The site on this DUF397 domain-containing protein from Actinomadura poses a mixed chemical problem. Hydrophobic and aromatic side chains lie among aspartates and polar backbone groups, so a binder must cover greasy surface while replacing the hydrogen bonds that those groups would make with water.

Target sequence: MGRLRIRSLKVGEDAYRWSAGHVHGPDGADCREVVRIARTGHRGRGLQVTFRPGRGLLVNDGYPMHDGLVWRAADDAPLNLHLPSVVRAVLDAAVERGWDTRSDLDLDGWELLDAVVARLPSAP

Starting nanobody sequence: QVQLVESGGGLVQPGGSLRLSCAASGFTISIYAMGWYRQAPGKQRELVARFFYYAPSYYADSVKGRFTISGDNAKNTVYLQMNSLKPEDTAVYYCNAIDLSKATGTSTKHYWGQGTQVTVSS

Predicted complex (target, then binder):
């Protein structure tokens, strides 16, 4: 069982723990990229944002050097889910969609992606 | 410094084949995300293929079954084998590399080669 590395993120007075990376289901099936965010001290799972591969939906397939990578082929704007700035954008986008930061919530990352990208610097 | 040099383009009849090569320097292809794009006159550049090590590589629907991307880590080179070529495949083909440590959406740094022309014509 692969363990994702736990890291910290501070937002004003609030502290969060987060992890990101590639996850497999049983027998190595159901590969996906996942971000997990929870308040420090939260007893449940917190927020889980999942990116599954699909037509024109690219994710890392478990290759360690590309861990955390997601993007849509059409817009060519990849995100590395291991970057703290990207994770902060994920957190903020989830809150904008109604996550109260204190409950467990599962979101489809592709549905959140536009809001995440909008919260990051634009190309000059 | 990152450099990508494409080769193998040319003029070919419909149904023919070409093999494009992209020789990389200044980084190891196994640690960047490598891919091929193309741009036909008057059109936007489009992703054709993206190389994956642990899963089937990505292909645009228009080339699936006809094009194959592969990598040779020893030569630090990525290839695009193009079979059953059609006039619609006529474009400048570009090798692309992305440093995933800096993938931040629209500000992500892409590295591009100079391109190689592929022309499919009777």
């Amino acid at each position: 069982m692969g363990r994702l590395r736990i890291r910290s993120l501070k937002v004003g007075e609030d502290a969060y723990r987060w992890s990101a990376g590639h996850v497999h289901g049983p027998d190595g099936a159901d590969c996906r990229e996942v971000v997990r965010i929870a308040r420090t001290g939260h007893r449940g799972r917190g927020l889980q944002v999942t990116f599954r591969p699909g037509r024109g939906l690219l994710v890392n397939d478990g290759y360690p050097m590309h861990d955390g990578l997601v993007w849509r082929a059409a817009d060519d704007a990849p995100l590395n889910l291991h970057l703290p700035s990207v994770v902060r954008a994920v957190l903020d986008a989830a809150v904008e969609r109604g996550w109260d930061t204190r409950s467990d919530l599962d979101l489809d990352g592709w549905e959140l992606l536009d809001a995440v990208v909008a919260r990051l610097p634009s190309a000059p | 410094q990152v450099q990508l040099v494409e080769s193998g383009g040319g003029l070919v009849q419909p149904g023919g084949s070409l093999r494009l090569s992209c020789a990389a320097s200044g980084f190891t292809i196994s640690i960047y995300a490598m891919g091929w794009y193309r741009q036909a006159p008057g059109k936007q550049r489009e992703l054709v293929a993206r190389f994956f090590y642990y899963a089937p590589s990505y292909y645009a629907d228009s080339v699936k079954g006809r094009f194959t991307i592969s990598g040779d880590n020893a030569k630090n080179t990525v290839y695009l084998q193009m079979n059953s070529l059609k006039p619609e495949d006529t474009a400048v083909y570009y090798c692309n590399a992305i440093d995933l440590s800096k993938a931040t959406g629209t500000s992500t740094k892409h590295y591009w080669g100079q391109g190689t022309q592929v022309t499919v014509s009777s």

All structures and binding effects here are computed predictions, not laboratory measurements. Each design is compared with its parent, the best design so far. Substituted residues belong to the binder, and the residues they touch belong to the target.

## Design 1: Thr104 and His110

In CDR3, Thr104 goes to Ala and His110 to Arg. The threonine skims the target around Leu79, and the histidine grazes Asp76. Edited this way, the binder is predicted to bind about as strongly, so the parent stays.

Arg110 gains a salt bridge and a hydrogen bond with Asp76, while Ala104 remains peripheral. Contacts lost elsewhere, with target Tyr63 and Pro78, may offset the gain.

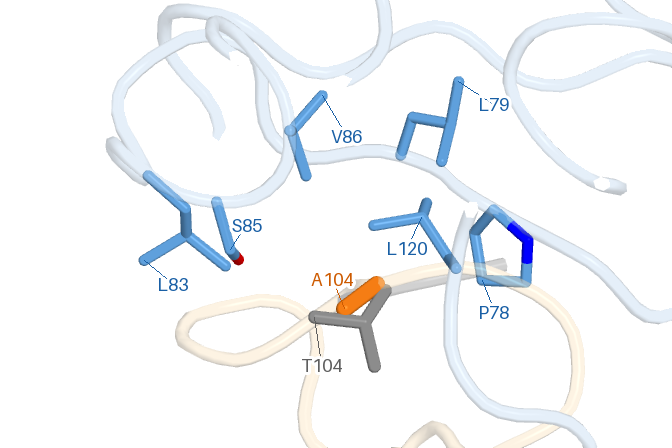
Thr104 to Ala near target Leu79, Leu83 and Val86, with the old side chain gray, the new one orange and the target blue. The close-ups each come from a single predicted structure, whose polar contacts are dashed; the text goes by what most predictions agree on, which may be fewer bonds.

## Design 2: Tyr54, Tyr58, Thr104 and Gly105

The substitutions are Tyr54 to Phe, Tyr58 to Phe, Thr104 to Asn and Gly105 to Ile. In CDR2, Tyr54 covers target Asp61 through Pro64, and Tyr58 meets Leu58 and Ala73. Beside the loosely engaged Thr104, Gly105 hydrogen-bonds to Pro78, backbone to backbone. This binder likely ranks below the parent.

Ile105 keeps that bond and reaches Leu79 and Val117, but the binder shifts and loses contacts with Tyr63 and Met65, which may outweigh the new packing.

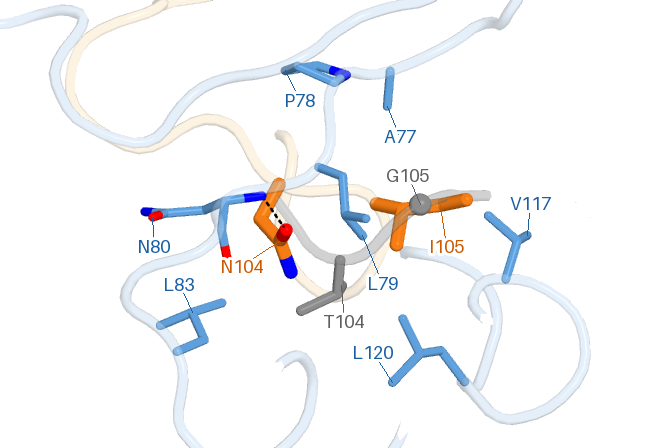
Gly105 to Ile and Thr104 to Asn near target Pro78, Leu79, Leu83 and Val117.

## Design 3: Ile98 and His110

Ile98, resting on target Pro78, goes to Phe, and His110, at the fringe of Asp76, goes to Arg. Compared with the parent, this design shows a predicted gain in affinity, and both substitutions carry forward.

Phe98 spans Trp71, Asp76 and Pro78, whereas Arg110 only brushes Asp76 in this model. The broader ring is a plausible cause, though it is not tested alone.

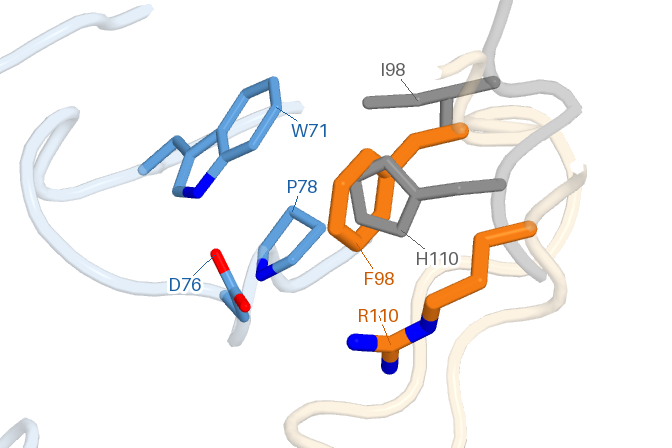
Ile98 to Phe and His110 to Arg beside target Trp71, Asp76 and Pro78.

## Design 4: Tyr53, Pro56, Tyr58 and Thr106

This design combines Tyr53 to Gly, Pro56 to Met, Tyr58 to Phe and Thr106 to Pro. Tyr53 touches target Tyr63, Pro56 has no steady partner, Tyr58 meets Ala73 and Ala74, and Thr106 hydrogen-bonds to the Ala123 backbone. The prediction: a better binder, which becomes the parent.

The binder repositions, with Met56 against Leu58, Asp61, His66 and Leu69, Phe58 against Trp71 and Ala73, and Pro106 against Ala77 and Val117. Gly53 makes little contact. Wider hydrophobic coverage probably helps, but the four substitutions cannot be separated.

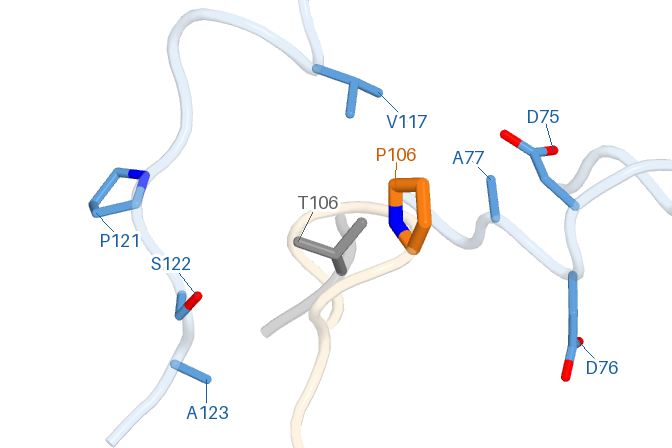
Thr106 to Pro near target Ala77, Val117 and Ala123.

## Design 5: Tyr54 and Phe58

Tyr54 to Asn and Phe58 to Ile remove two rings, the first lying on target Tyr63 and the second on Trp71 and Ala73. The change is computed to be roughly neutral for binding and is not kept.

Asn54 has no stable partner, and Ile58 retains only Ala73. New packing by binder Met56 and Leu100 may compensate.

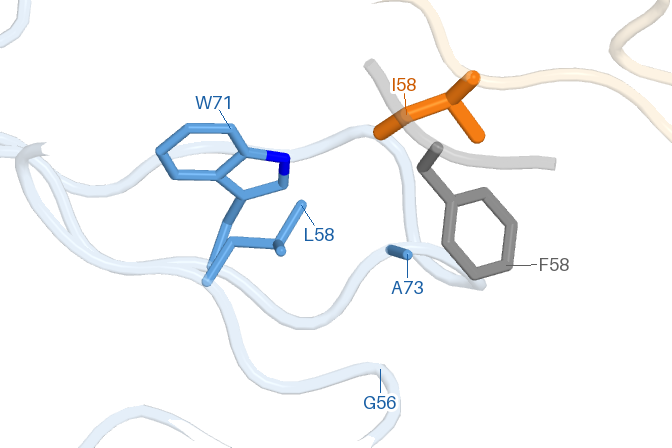
Phe58 to Ile near target Leu58, Trp71 and Ala73.

## Design 6: Ser101 and Thr104

Ser101 bonds through its backbone to target Asn80, and Thr104 skims a largely hydrophobic patch. If Ser101 to Ala and Thr104 to Ala are introduced, the predicted verdict is improvement, making this the new parent.

The alanines' own contacts hardly change, but binder Pro106 and Ser107 gain backbone hydrogen bonds to Ala123 and Pro121, and Pro106 reaches Leu120. Trimming two polar side chains may let CDR3 settle against the target's C-terminal stretch.

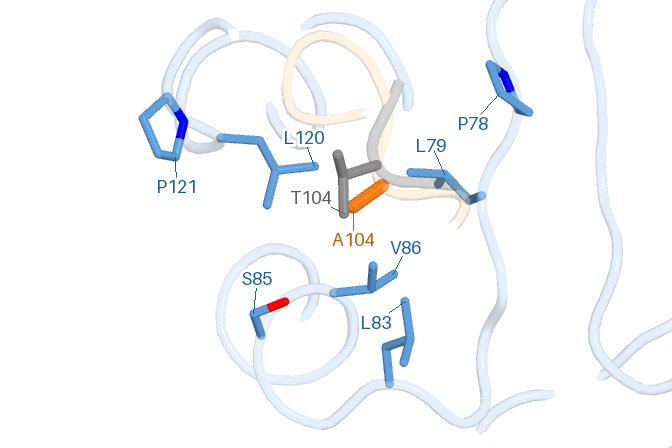
Thr104 to Ala near target Leu79, Leu83, Val86 and Leu120.

## Design 7: Leu100 and Ser107

Leu100, against target Leu69, goes to Tyr, and Ser107, hydrogen-bonded twice to Pro121, goes to Asn. So edited, the binder is expected to bind much less strongly.

Tyr100 adds contacts with Met65 and His66, yet the backbone pairing with Pro121 and Ala123 disappears. Either larger side chain could be unseating the loop.

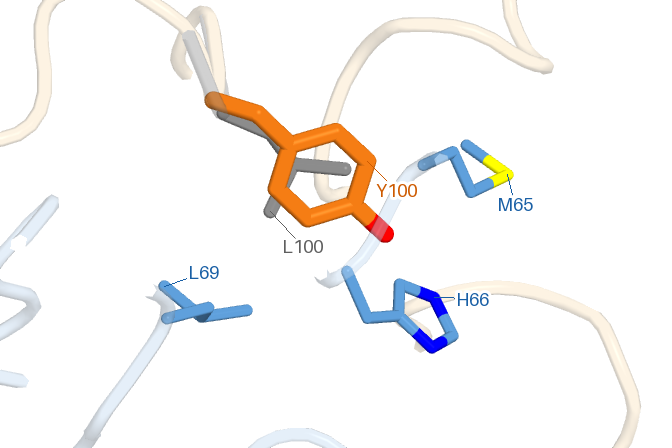
Leu100 to Tyr beside target Met65, His66 and Leu69.

## Design 8: Lys102 and Gly105

Lys102 to Arg alters a residue that grazes target Leu83, and Gly105 to Glu alters the backbone partner of Pro78. The binder likely ranks far below the parent.

Arg102 stays marginal, while Glu105 touches Leu83 and loses the Pro78 bond. A charged side chain probably fits poorly where the loop runs close to hydrophobic surface.

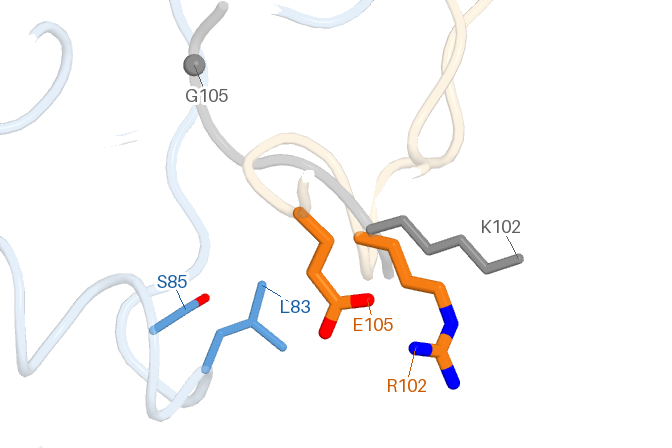
Gly105 to Glu and Lys102 to Arg near target Leu83 and Ser85, with the parent overlaid on the new pose.

## Design 9: Tyr54 and Gly105

Tyr54, on target Tyr63, goes to Thr, and Gly105, bonded to Pro78, goes to Ser. Relative to the parent, the modelled loss of affinity is large.

Thr54 hardly reaches Tyr63. Ser105 keeps the backbone bond and even adds packing, so its contacts do not explain the loss. Glycine may permit a loop shape that other residues strain.

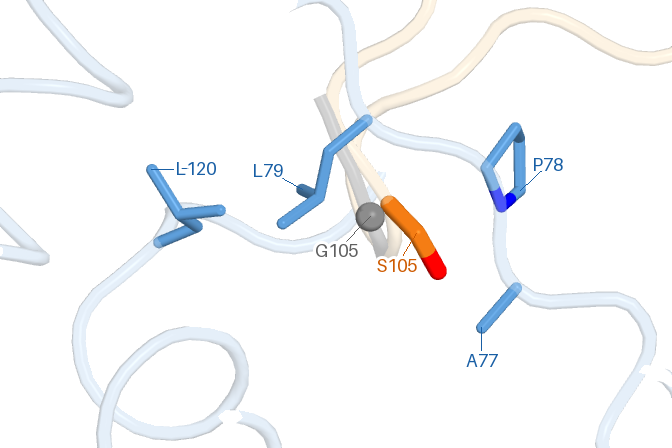
Gly105 to Ser near target Ala77, Pro78 and Leu79.

## Design 10: Lys102 and Arg110

Lys102 to Tyr accompanies Arg110 to Asn. The lysine brushes target Leu83, and in this parent the arginine holds Asp76 by a salt bridge and a hydrogen bond. The computed result: a far worse binder.

Tyr102 remains peripheral, and Asn110 has no lasting contact. Losing the charge pair is the likeliest cause, since asparagine is short and neutral.

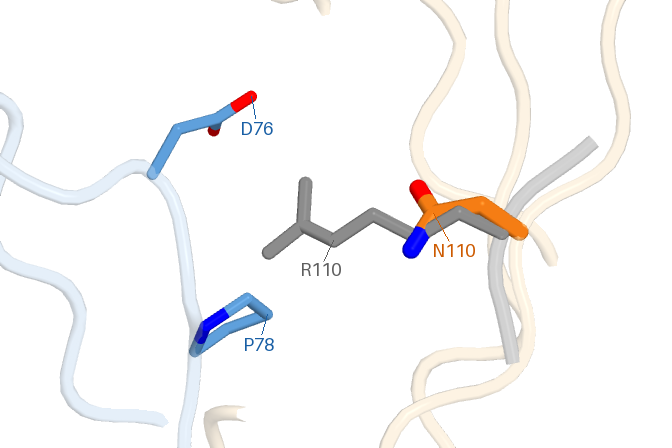
Arg110 to Asn near target Asp76 and Pro78.

## Design 11: Ser30 and Phe52

Ser30 to Gly changes a CDR1 residue just within reach of target Met65. Phe52 to Arg replaces a ring set among Leu58, His66, Leu69 and Trp71. The change is predicted to hurt binding.

Arg52 loses Leu69 and a backbone hydrogen bond to His66, and binder Met56 loses packing too. This mostly nonpolar patch probably suits a ring better than a charge.

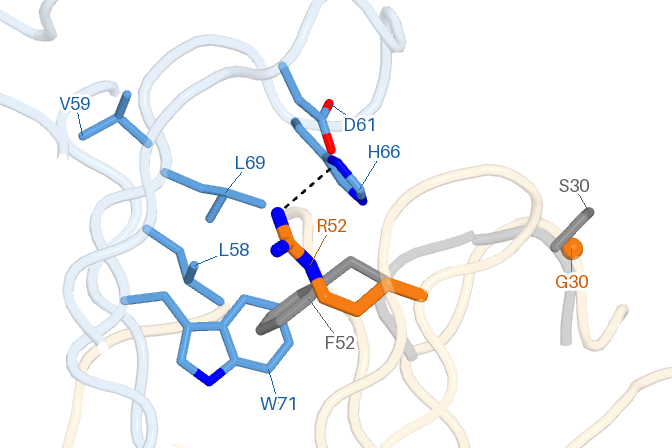
Phe52 to Arg and Ser30 to Gly, with target Leu58, His66, Leu69 and Trp71.

## Design 12: Tyr54 and Leu100

Tyr54 leans on target Tyr63, and Leu100 on Leu69. If Tyr54 to Glu and Leu100 to Ile are introduced, the expected verdict is severe impairment.

Glu54 finds no partner. Ile100 adds His66 and a backbone bond to Asn80, while binder Ala101 loses its own. Repulsion from target Asp61 or isoleucine's branching near the backbone could be responsible.

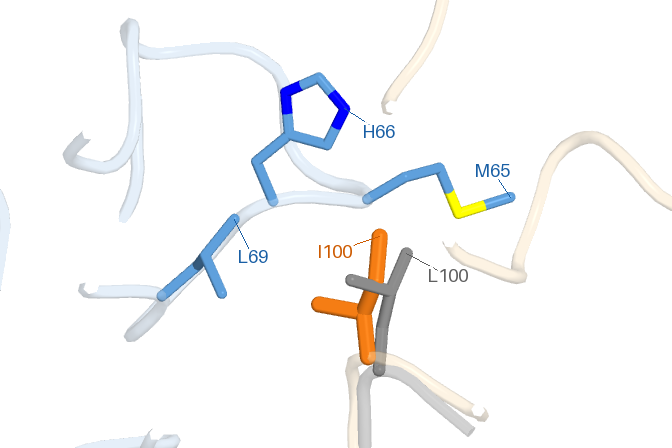
Leu100 to Ile beside target Met65, His66 and Leu69.

## Design 13: Ser57 and Ser107

Ser57 to Thr and Ser107 to Thr each add a methyl group. Ser57 grazes target Leu58, and Ser107 bonds twice to Pro121. With these substitutions, the binder is predicted to bind less strongly.

Thr57 changes little. Thr107 keeps its side-chain bond and touches Ser122, but the loop's backbone bonds to Pro121 and Ala123 vanish, suggesting that branching disturbs the pairing.

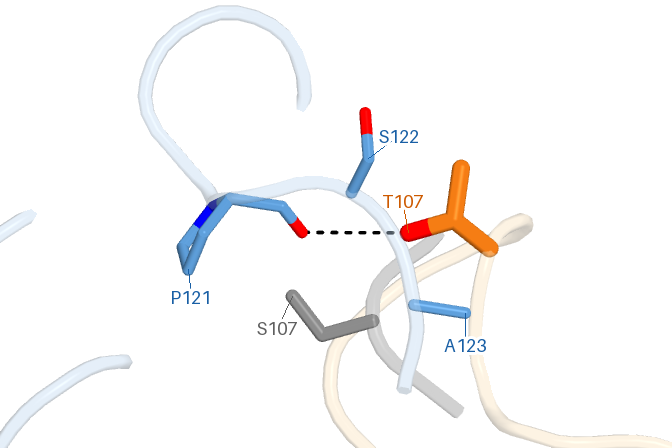
Ser107 to Thr near target Pro121, Ser122 and Ala123, with the parent overlaid on the new pose.

## Design 14: Ile31 and Phe98

Ile31, touching target Met65, goes to Leu, and Phe98, now resting only on Pro78, goes to Tyr. The binder likely ranks below the parent.

Tyr98 gains hydrogen bonds to Trp71 and Asp76, but Leu31 leaves Met65 and CDR3 loses backbone bonds to Pro121 and Ala123. New hydrogen bonds must repay the cost of shedding water, and these may not cover the losses.

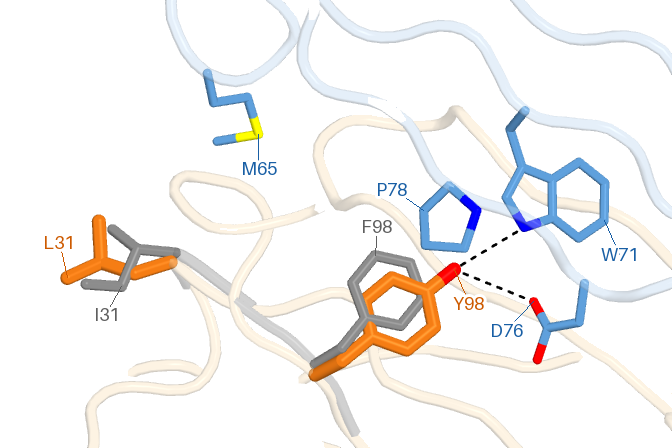
Phe98 to Tyr and Ile31 to Leu, with target Met65, Trp71, Asp76 and Pro78.

## Design 15: Lys102 and Ala103

Lys102, loosely beside target Leu83, goes to Ala. Ala103, tucked against Pro78 and Leu79 and backbone-bonded to Asn80, goes to Trp. Against the parent, the design shows a large predicted loss of affinity.

Trp103 touches more residues, adding Leu69, but both it and binder Ala101 lose their bonds to Asn80. The bulky ring probably pries the loop from the target strand.

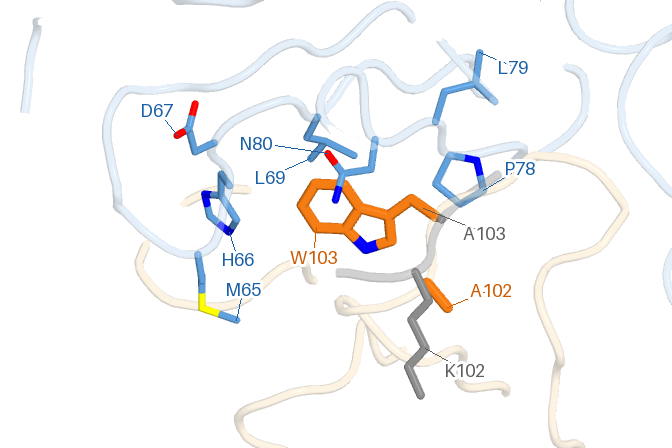
Ala103 to Trp and Lys102 to Ala near target Leu69, Pro78, Leu79 and Asn80.

## Design 16: Phe58 and Gly105

Phe58, on target Trp71 and Ala73, goes to Tyr, and Gly105, paired with Pro78, goes to Glu. In the model, this change hurts binding greatly.

Tyr58 keeps both contacts, whereas Glu105 again loses the Pro78 bond. As in design 8, suspicion falls on the glutamate.

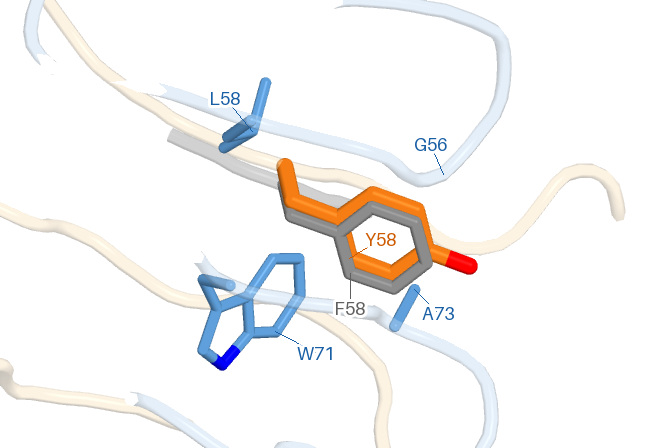
Phe58 to Tyr near target Leu58, Trp71 and Ala73.

## Design 17: Ser57 and Phe58

Ser57 to Thr, at the edge of target Leu58, joins Phe58 to Tyr, over Trp71 and Ala73. The prediction: essentially no change in binding, so the parent stays.

The contacts are unchanged. Both substitutions appear tolerated, which points to Ser107 to Thr in design 13 and Gly105 to Glu in design 16 as the harmful ones.

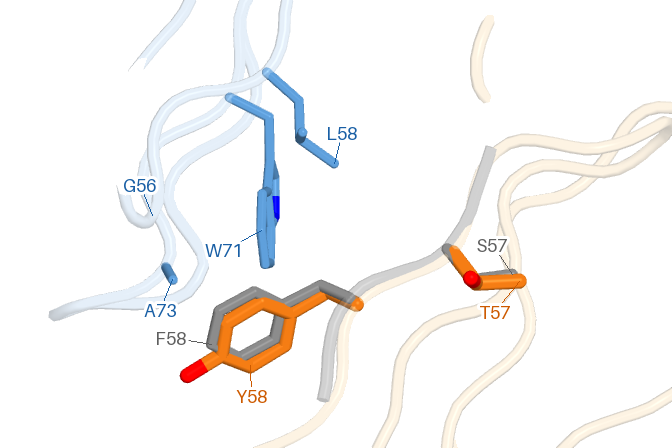
Phe58 to Tyr and Ser57 to Thr near target Leu58, Trp71 and Ala73.

## Design 18: Phe58 and Gly105

Phe58 covers target Trp71 and Ala73, and Gly105 bonds to Pro78. If Phe58 to Met and Gly105 to Ser are introduced, the computed verdict is severe impairment.

Both new residues keep those contacts. Met58 also reaches Leu58, which binder Phe52 and Met56 give up. That rearrangement may matter, though the serine shared with design 9 again suggests a need for glycine.

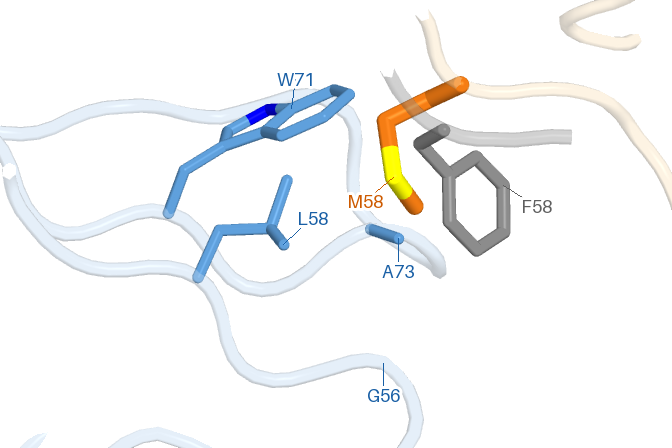
Phe58 to Met near target Leu58, Trp71 and Ala73.

## What the target wants

Design 6 is the best overall and is predicted to bind far better than the start. It carries Tyr53 to Gly, Pro56 to Met, Tyr58 to Phe, Ile98 to Phe, Ser101 to Ala, Thr104 to Ala, Thr106 to Pro and His110 to Arg.

Final sequence: QVQLVESGGGLVQPGGSLRLSCAASGFTISIYAMGWYRQAPGKQRELVARFFGYAMSFYADSVKGRFTISGDNAKNTVYLQMNSLKPEDTAVYYCNAFDLAKAAGPSTKRYWGQGTQVTVSS

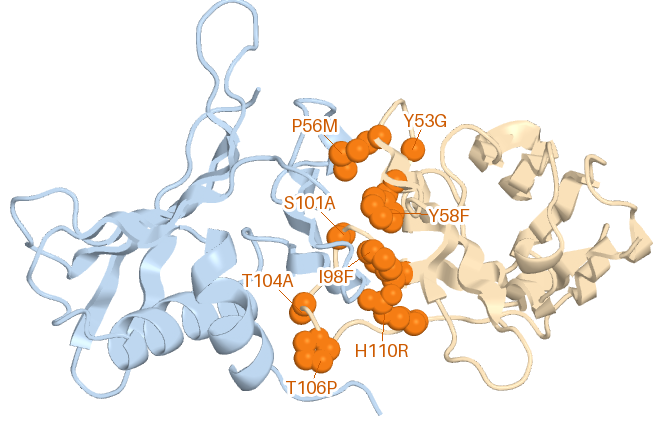
The final complex, with the target pale blue, the binder pale orange and side chains that differ from the start as orange spheres.

The predictions favor a hydrophobic CDR2 face, with binder Phe52, Met56 and Phe or Tyr at 58 covering target Leu58, His66, Leu69 and Trp71. They also favor binder Phe98 on Pro78, Leu100 on Leu69, Ile31 on Met65, and positive charge beside target Asp76, supplied by Arg110 and Arg50.

In CDR3, they favor compact residues that let backbone meet backbone. Binder Ala103 and Gly105 pair with target Asn80 and Pro78, and binder Pro106 and Ser107 with Ala123 and Pro121. Every design replacing Gly105 fares worse, although none changes it alone. The predictions argue against bulk at binder positions 103 and 107, charge at 52 and 105, and extra side-chain contacts bought at the expense of those backbone bonds.